# An antibody at an arginine-bearing loop of a DUF4160 protein

An arginine sits in a loop of the target, ringed by side chains from both halves of an antibody Fv. The target is a DUF4160 domain-containing protein from Longimicrobium sp., possibly just one domain of it. All the structures here are computed, and each edit's effect comes from comparing predicted interfaces, with nothing measured.

Target sequence: MPVVLRMDGFVFRVNTHDHPPPHVHVRVAGTWARIAVGPLRAEPYVMPGCTMRDKDVAGALEIARTCQAHLLSEWRNYHGGDH

Starting antibody: VH: QVQLQESGPGLVKPSETLSLTCTVSGGSISSSDYYWTWIRQSPGKGLEWIGHIDYSGSAYYNPSLKSRLTISIDTSKTQFSLKLSSVTAADTAIYYCVRSDSYGTFEIWGQGTMVTVSS VL: DIQMTQSPSSLSASVGDRVTITCQASQDIYKGLNWYQQKPGKAPKLLIYDASKLQTGVPSRFSGSGSGTDFTFTISSLQPEDIATYFCQHLPVNGDAFGGGTKVEIK

Computed backbone of the complex, before any changes:
Amino acid sequence: MPVVLRMDGFVFRVNTHDHPPPHVHVRVAGTWARIAVGPLRAEPYVMPGCTMRDKDVAGALEIARTCQAHLLSEWRNYHGGDH
Amino acid sequence: QVQLQESGPGLVKPSETLSLTCTVSGGSISSSDYYWTWIRQSPGKGLEWIGHIDYSGSAYYNPSLKSRLTISIDTSKTQFSLKLSSVTAADTAIYYCVRSDSYGTFEIWGQGTMVTVSS
Amino acid sequence: DIQMTQSPSSLSASVGDRVTITCQASQDIYKGLNWYQQKPGKAPKLLIYDASKLQTGVPSRFSGSGSGTDFTFTISSLQPEDIATYFCQHLPVNGDAFGGGTKVEIK
């Protein structure tokens, strides 16, 4: 899974073979979450199966909100576009 | 070729409602791939994203305008619209309708329509 | 909310000159920045997206670079048809994040 963003100790990756909705795999301090990042202007949200503490979830979501356009562009790069 | 054209009154009195329609031709407005977007431009503030709506009617608004703003879509007429209530001189601008993709690219722009808020 | 600071506000250059415009974000937006060209009396046109990716049909003399908070737009060799206002744009989940624009003129 290529890294598409590193920020504040968080590592965001896009799986090259994955299913909609557009989402990223996020890791911090040995914990992980999947965050749905689209559509544009929609609030990102944590998908089921998160192992992060609530504080780290809030941090990851704030980064996803700020960098939403970039994360969606990287999803598009690996999944061919509009979904 | 998809084309967008704004229409509506060019002059609006203060405190009244600005109402614009964008007519989409040469393509469908029913695709889930696009956001139907309003952007305005004024000499003092430059370009400003107003909001957008998708084919299903889900709308997203600039927080600074949200309390006065409604964006609507009519897929049967291939149109989407803007209503901005309680206008002031600060709302004087060129208003563009724009097709944006789901990645935030503003791909296709209308010609723009000048709206002046004046007594 | 994110503010975009663009500089210079205007510039004059000769045909063939290298033109550089900068845009600074108030917080780290990584590569989530676009560049547009607006010719007088016309609607804006997308040139560059995701900081450095050239939109289809855009001449290769246009380029973008940067990440984080500091971004640069370059015209490698200014042409007469490049007289326009150029602006950067970041699209946050909410708010408005266009740069103030740079008017480019020919000497």
């Amino acid at each position: 899974m290529p890294v598409v963003l590193r920020m504040d100790g968080f590592v965001f990756r896009v799986n090259t073979h994955d299913h909609p909705p557009p989402h990223v795999h996020v890791r911090v301090a040995g914990t992980w979450a999947r965050i749905a990042v689209g559509p544009l202007r929609a609030e990102p949200y944590v998908m089921p199966g998160c192992t992060m503490r609530d504080k780290d979830v809030a941090g990851a979501l704030e980064i996803a909100r700020t960098c939403q356009a970039h994360l969606l562009s990287e999803w598009r790069n690996y999944h061919g576009g509009d979904h | 070729q998809v084309q967008l054209q704004e229409s509506g009154p060019g002059l609006v009195k203060p405190s009244e409602t600005l109402s614009l329609t964008c007519t989409v031709s040469g393509g469908s407005i029913s695709s889930s791939d696009y956001y139907w977007t309003w952007i305005r431009q004024s000499p003092g503030k430059g370009l400003e994203w107003i909001g957008h709506i998708d084919y299903s009617g889900s709308a997203y608004y600039n927080p600074s305008l949200k309390s006065r703003l409604t964006i609507s879509i009519d897929t049967s007429k291939t149109q989407f619209s803007l209503k901005l209530s309680s206008v002031t001189a600060a709302d004087t601008a060129i208003y563009y309708c724009v097709r944006s993709d789901s990645y935030g690219t503003f791909e296709i722009w209308g010609q723009g329509t000048m709206v002046t808020v004046s007594s | 909310d994110i503010q975009m600071t663009q500089s210079p506000s205007s510039l004059s250059a000769s045909v063939g000159d290298r033109v550089t415009i900068t845009c600074q974000a108030s917080q780290d937006i990584y590569k989530g920045l676009n560049w547009y060209q607006q010719k007088p009396g016309k609607a804006p046109k997308l040139l560059i997206y995701d900081a450095s990716k050239l939109q289809t049909g855009v001449p290769s003399r246009f380029s973008g670079s940067g990440s984080g908070t500091d971004f640069t737009f370059t015209i490698s060799s200014l042409q007469p048809e490049d007289i326009a206002t150029y602006f950067c744009q970041h699209l946050p989940v909410n708010g408005d994040a266009f740069g103030g624009g740079t008017k480019v003129e020919i000497k």

Numbering runs sequentially along each chain. Antibody residues are marked heavy or light, and all others belong to the target. The arginine is Arg41, in the loop from Gly38 to Pro44. The site also includes helical residues from Arg65 to Arg76 and the strand residues Leu5 and Met7.

## CDR-H3 and its neighboring loops

What happens if heavy Y103F, light D50W and light L91Q are made together? Heavy Tyr103 rests against Leu72, Arg76 and Gly81, light Asp50 hydrogen-bonds to His70 and Ser73, and light Leu91 lies against Leu40 and Arg41. The variant is a far poorer predicted binder. No reliable complex emerges, and the blame cannot be divided among the edits.

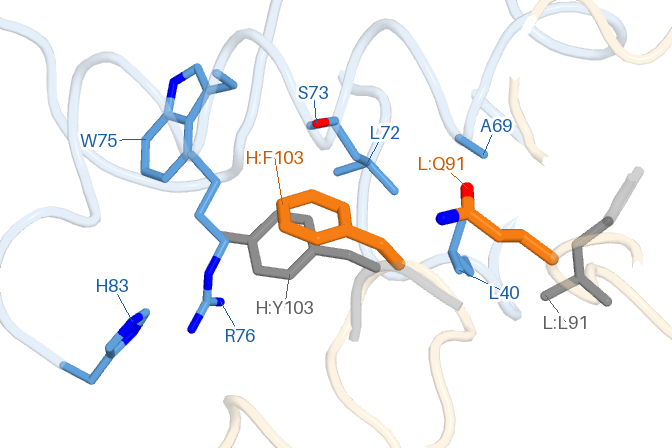
Heavy Y103F and light L91Q are shown near Leu40, Leu72 and Arg76, with old side chains gray, new ones orange and target residues blue. Throughout, dashed lines are the polar contacts of just the one model drawn; the text follows the consensus of the predictions, so the two can differ.

How about heavy D101G with light L91W? Heavy Asp101 forms a salt bridge with Arg76, and light Leu91 touches Leu40 and Arg41. The pair comes out far behind in the prediction, with no dependable placement. Lost charge, a looser CDR-H3 or the bulk of tryptophan could each contribute.

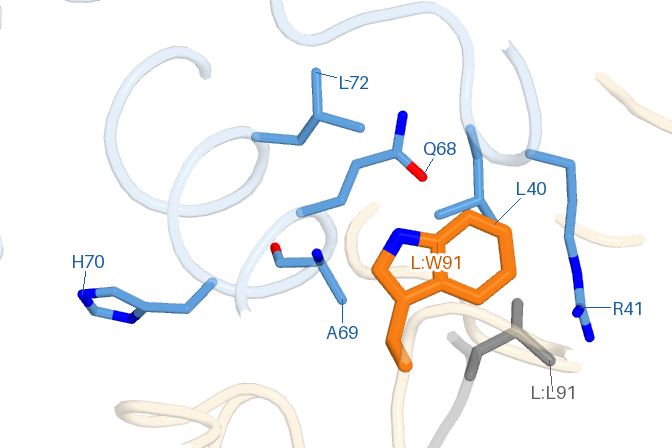
Light L91W is laid onto the earlier pose near Leu40, Arg41 and Ala69.

What do the smaller residues threonine and serine offer in heavy Y60T, G104S and T105S? Heavy Tyr60, in CDR-H2, leans on Arg41 and Ala42, while heavy Gly104 grazes Leu40 and heavy Thr105 grazes Arg76. The combination is computed to be strongly favorable and becomes the current lead.

The new residues themselves hardly touch the target. However, heavy Tyr35 gains a hydrogen bond to the Leu40 backbone, and heavy Tyr103 trades Leu72 for Pro22 and Pro39. The salt bridge from heavy Asp101 disappears. The edits may let neighboring residues settle better, though none can be credited alone.

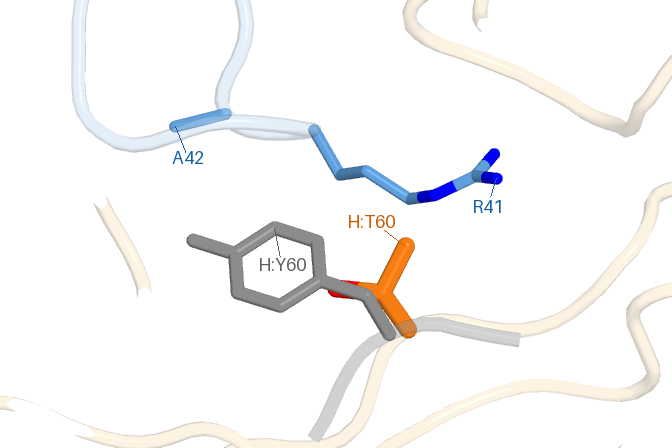
Heavy Y60T is shown beside Arg41 and Ala42.

## The light chain at Met7 and His70

What does light D28G do at the edge of CDR-L1, where the aspartate rests on Met7? It is predicted to be deleterious. Glycine only brushes Thr66, and light Leu91 loses Leu40. The side chain probably supplies useful packing or steadies its loop.

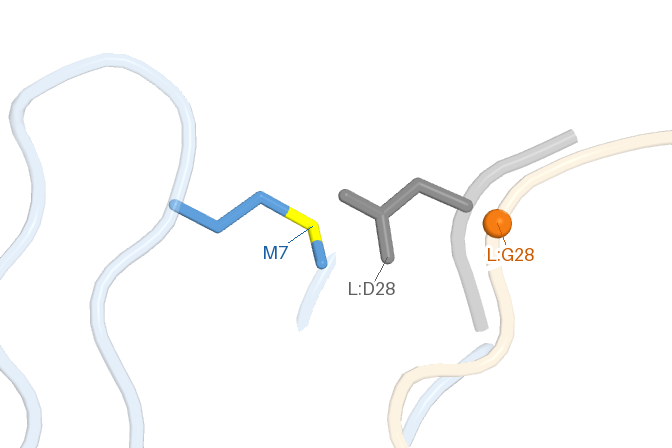
Light D28G is shown next to Met7.

How do two phenylalanines fare, in light Y30F and L91F? Light Tyr30 covers Leu5 and His70, and light Leu91 now touches Leu40. This trial comes out behind in the prediction. Yet light Phe30 keeps the same partners, and light Phe91 adds Arg41 and Ala69. Heavy Tyr35 and Tyr103 also gain contacts, while heavy Trp49 leaves Arg41. These changes do not readily explain the setback.

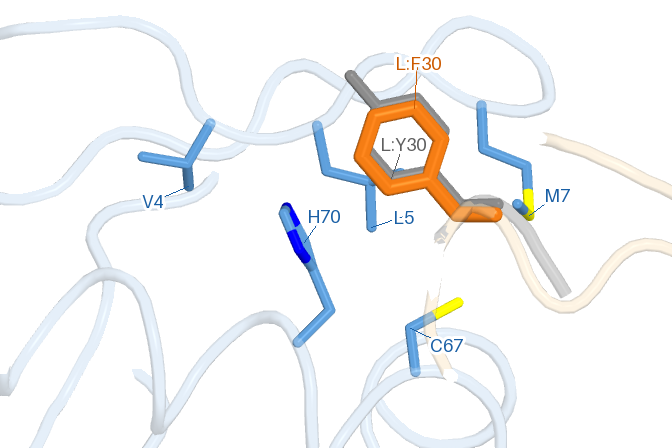
Light Y30F is shown with Leu5, Met7 and His70.

## Around Pro39, Leu40 and Arg41

What if heavy Y103E puts a charge where the tyrosine lies across Pro22, Gly38 and Pro39? The edit is computed to be highly unfavorable, and no convincing complex forms. Proline rings offer a nonpolar surface that suits an aromatic face. Glutamate probably covers it poorly and is costly to take out of water.

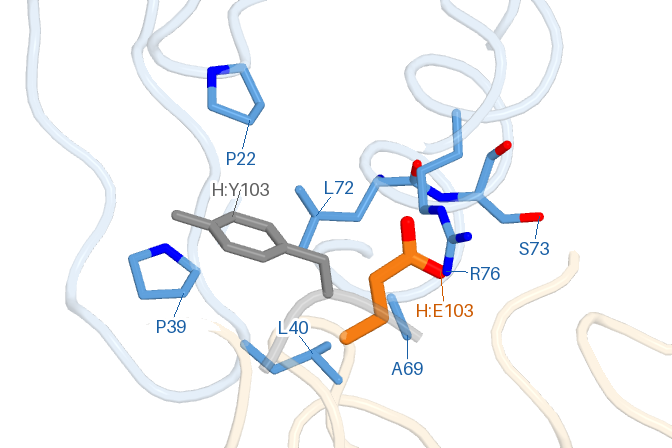
Heavy Y103E is laid onto the earlier pose near Pro22, Pro39 and Leu72.

And light L91W by itself, replacing the leucine that meets Leu40? It is predicted to be strongly deleterious, leaving the antibody without a trustworthy position. Tryptophan alone is thus enough to upset the modelled complex, perhaps because this spot in CDR-L3 has little room for a large, rigid ring.

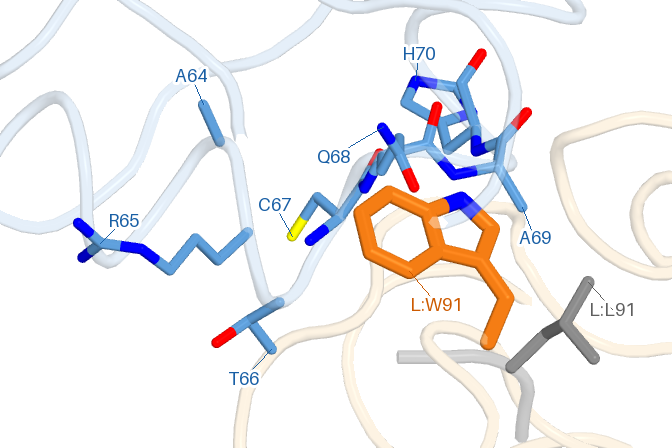
Light L91W is laid onto the earlier pose beside Thr66, Gln68 and Ala69.

What follows from light D28R, L91Q and D96T together? Light Asp28 touches Met7, light Leu91 touches Leu40, and light Asp96 makes a salt bridge with Arg41. The variant falls far behind in the prediction and has no settled pose. Removing the arginine's charge partner is a plausible cause, but so is either accompanying edit.

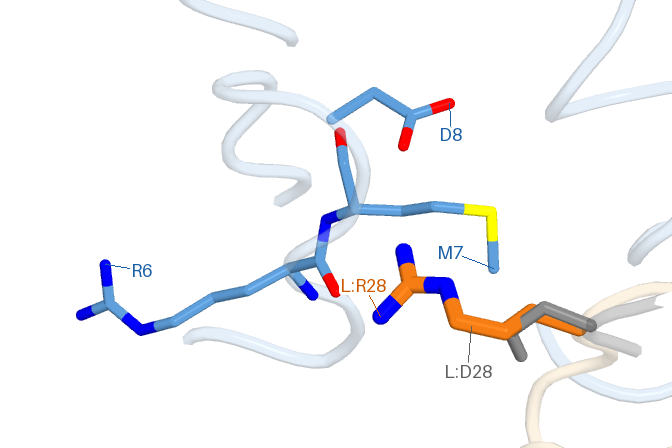
Light D28R is laid onto the earlier pose near Arg6, Met7 and Asp8.

How does Arg41 respond to heavy H52D, an acid in place of the CDR-H2 histidine that lies against it? The result is a much poorer predicted binder. The new salt bridge does form, but heavy Tyr103 loses Pro39, light Leu91 loses Leu40, and light His90 gives up its hydrogen bond to the Thr66 backbone. With light Asp96 already serving Arg41, another acid may add too little to repay that disruption.

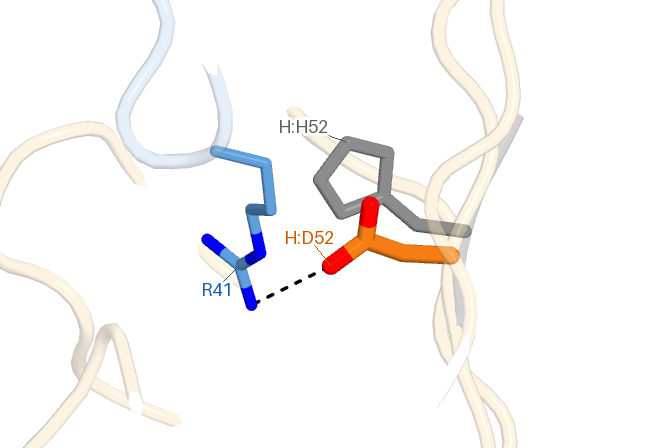
Heavy H52D is shown with Arg41, the old binder laid onto the new pose.

What about light Y49P, K53R and G95E? Light Tyr49, in the framework, skims Ser73. Light Lys53 hydrogen-bonds to Ser73 and pairs with Glu74, and the backbone of light Gly95 hydrogen-bonds to Arg41. The set is computed to be very unfavorable, yielding no credible complex. Proline could distort the framework, or losing glycine could reshape CDR-L3, but the trial cannot separate the causes.

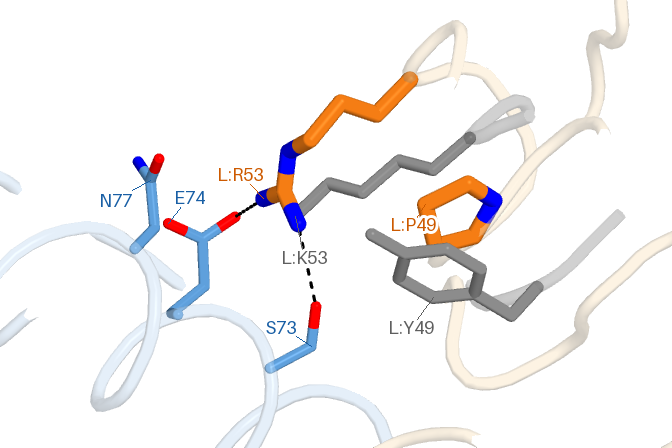
Light K53R and Y49P are shown near Ser73, Glu74 and Asn77.

Does light N94V matter, given that the asparagine only grazes Arg41 and Glu43? It is predicted to be beneficial and is carried into the current lead. Valine itself merely brushes Arg41. Heavy Tyr35, though, shifts its hydrogen bond from Leu40 to Arg41 and rests against the arginine, while heavy Tyr103 regains Leu72. Heavy Trp49 and light Leu91 lose their respective contacts with Arg41 and Leu40. The branched valine may act indirectly, by restricting the shape of CDR-L3.

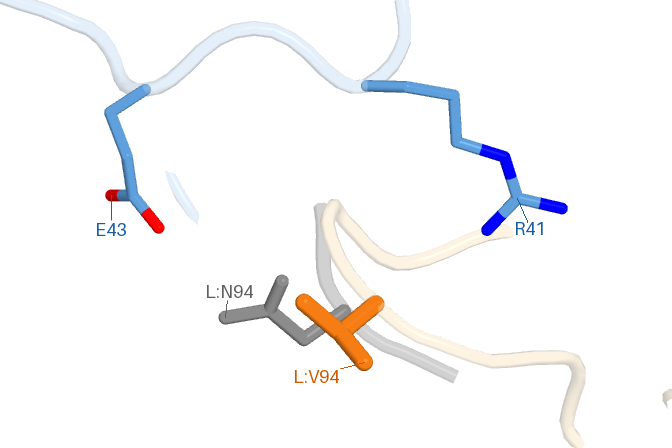
Light N94V is shown near Arg41 and Glu43.

## The flanks of the site

What does heavy D101I do, now that the aspartate only skims Leu40? It comes out far behind in the prediction. The antibody adopts a different pose, with isoleucine against Arg6. Aspartate may help shape CDR-H3 even while making little direct contact.

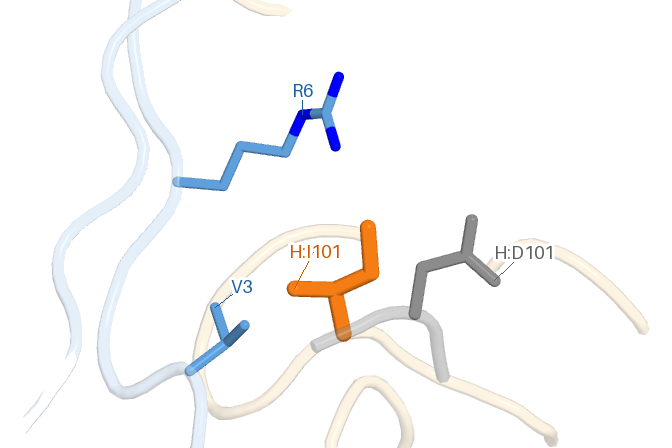
Heavy D101I is shown with Val3 and Arg6, the old binder laid onto the new pose.

How does the light-chain flank take D28M, Y30F and D50E? Light Asp28 meets Met7, light Tyr30 covers Leu5 and His70, and light Asp50 hydrogen-bonds to His70 close to the like-charged Glu74. The variant is a far poorer predicted binder.

Light Met28 keeps Met7 and light Phe30 adds Cys67, but light Glu50 moves to Ser73. Hydrogen bonds vanish from light Lys53 to Ser73 and from light His90 to Thr66, and heavy Tyr35 switches back from Arg41 to Leu40. The longer acid may unsettle the polar network, though its effect is not isolated.

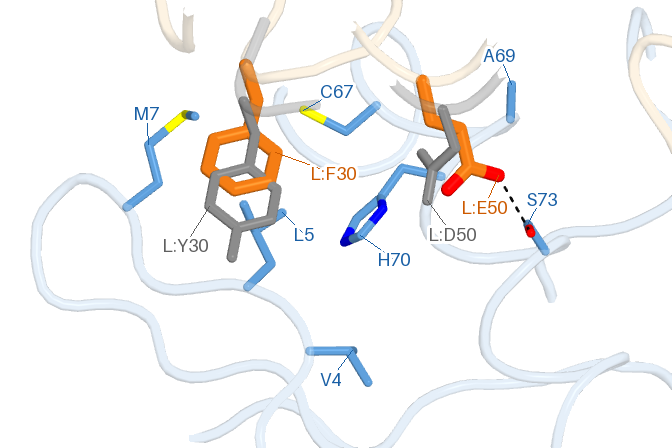
Light Y30F and D50E are shown with Leu5, Cys67, His70 and Ser73.

## The loops that meet the target through their backbones

What comes of heavy W36L with light P92L? Heavy Trp36 has no lasting target contact, and light Pro92 hydrogen-bonds to Arg41 through its backbone. The pair is computed to be favorable and joins the current lead. Light Leu92 keeps that bond, and heavy Leu36 stays clear of the target. Its neighbor, heavy Tyr35, now also rests on Leu40, while heavy Tyr103 leaves Arg76. Either edit might ease the fit of its loop.

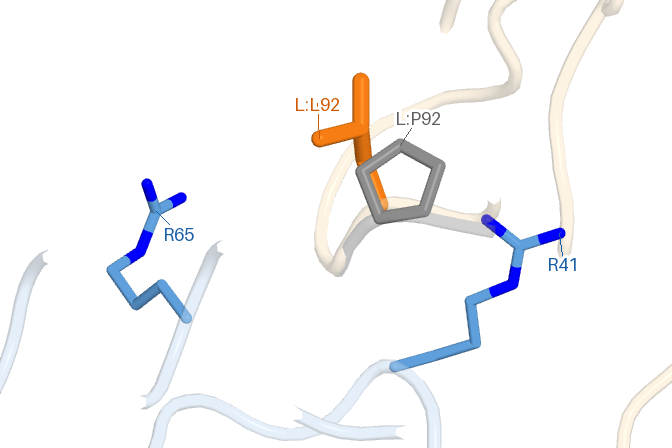
Light P92L is shown near Arg41 and Arg65.

What happens with heavy Y103S and light V94I? The tyrosine now spans Pro22, Gly38, Pro39, Leu72 and His83, whereas the valine just grazes Glu43 and Arg65. The change is predicted to be severely deleterious, with no reliable placement. Losing the broad ring is the likelier cause, although isoleucine is not tested separately.

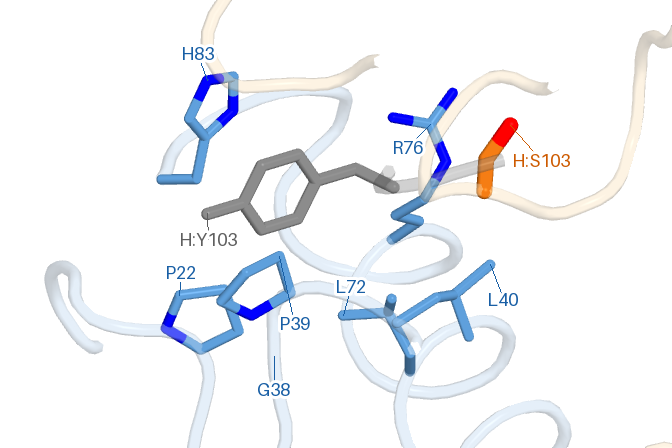
Heavy Y103S is laid onto the earlier pose among Pro22, Pro39, Leu72 and His83.

And if heavy Y103S comes with heavy S104D and light L91F? The tyrosine has the same partners, heavy Ser104 touches Arg76, and light Leu91 touches Arg41. This variant comes out far behind in the prediction, again without a dependable complex. Any attraction between the new aspartate and Arg76 appears insufficient to offset the other changes.

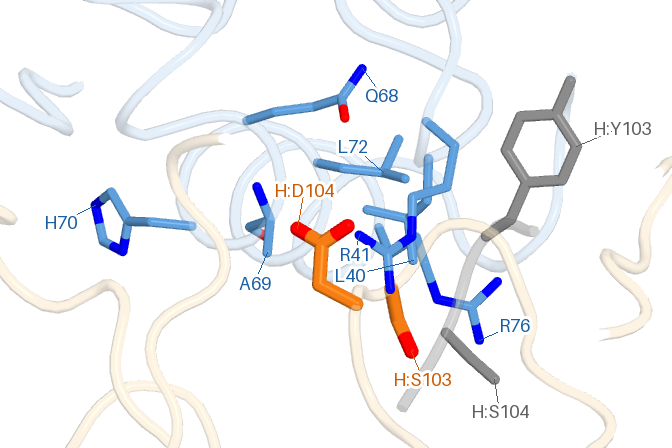
Heavy Y103S and S104D are laid onto the earlier pose near Leu40, Leu72 and Arg76.

What does heavy S102D do where the serine's backbone hydrogen-bonds to that of Leu40? It is computed to be strongly unfavorable. The pose shifts, and aspartate only brushes Leu40. Light Tyr30 gains Met7, but heavy Tyr103 loses Pro22 and Gly38, and heavy Asp33 loses its hydrogen bond to His83. A larger, charged side chain probably hinders the close approach that backbone pairing needs.

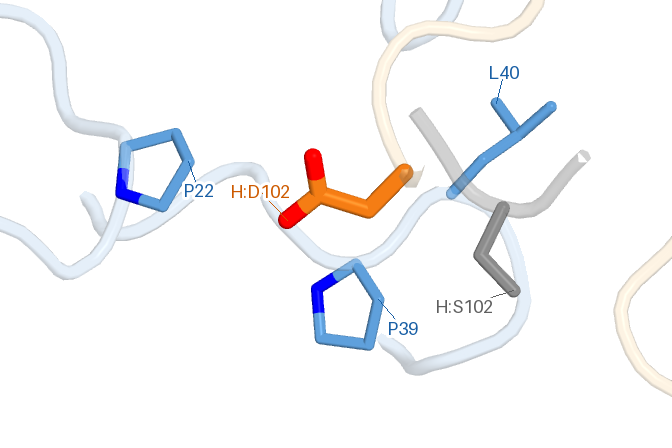
Heavy S102D is shown near Pro22, Pro39 and Leu40.

## The whole interface

The best design overall carries heavy W36L, Y60T, G104S and T105S with light P92L and N94V. It is a far better predicted binder than the start, and its interface is modelled with confidence.

Final antibody: VH: QVQLQESGPGLVKPSETLSLTCTVSGGSISSSDYYLTWIRQSPGKGLEWIGHIDYSGSATYNPSLKSRLTISIDTSKTQFSLKLSSVTAADTAIYYCVRSDSYSSFEIWGQGTMVTVSS VL: DIQMTQSPSSLSASVGDRVTITCQASQDIYKGLNWYQQKPGKAPKLLIYDASKLQTGVPSRFSGSGSGTDFTFTISSLQPEDIATYFCQHLLVVGDAFGGGTKVEIK

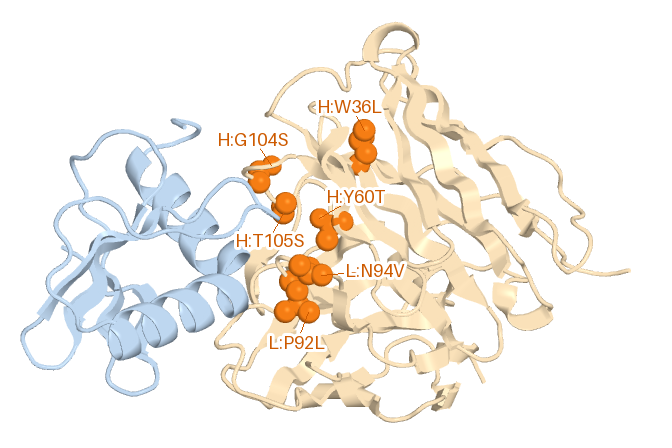
The final complex has the target in pale blue, the binder in pale orange and side chains that differ from the start as orange spheres.

The predictions favor surrounding Arg41 with the rings of heavy Tyr35 and His52, the aliphatic light Leu91 and Val93, backbone hydrogen bonds from light Leu92 and Gly95, and the acid of light Asp96. Beside that cluster, they favor a small, neutral heavy Ser102 at Leu40 and a broad heavy Tyr103 over the prolines. On the flank, they keep light Asp28 at Met7 and light Tyr30 on Leu5 and His70, with polar light Asp50, Lys53 and His90 along the helical surface.

They disfavor acids at heavy 52, 102 and 103, isoleucine at heavy 101, glycine at light 28 and tryptophan at light 91. The predicted gains come with modest edits beside the main contacts, such as valine at light 94, which seem to help the existing loops fit the target.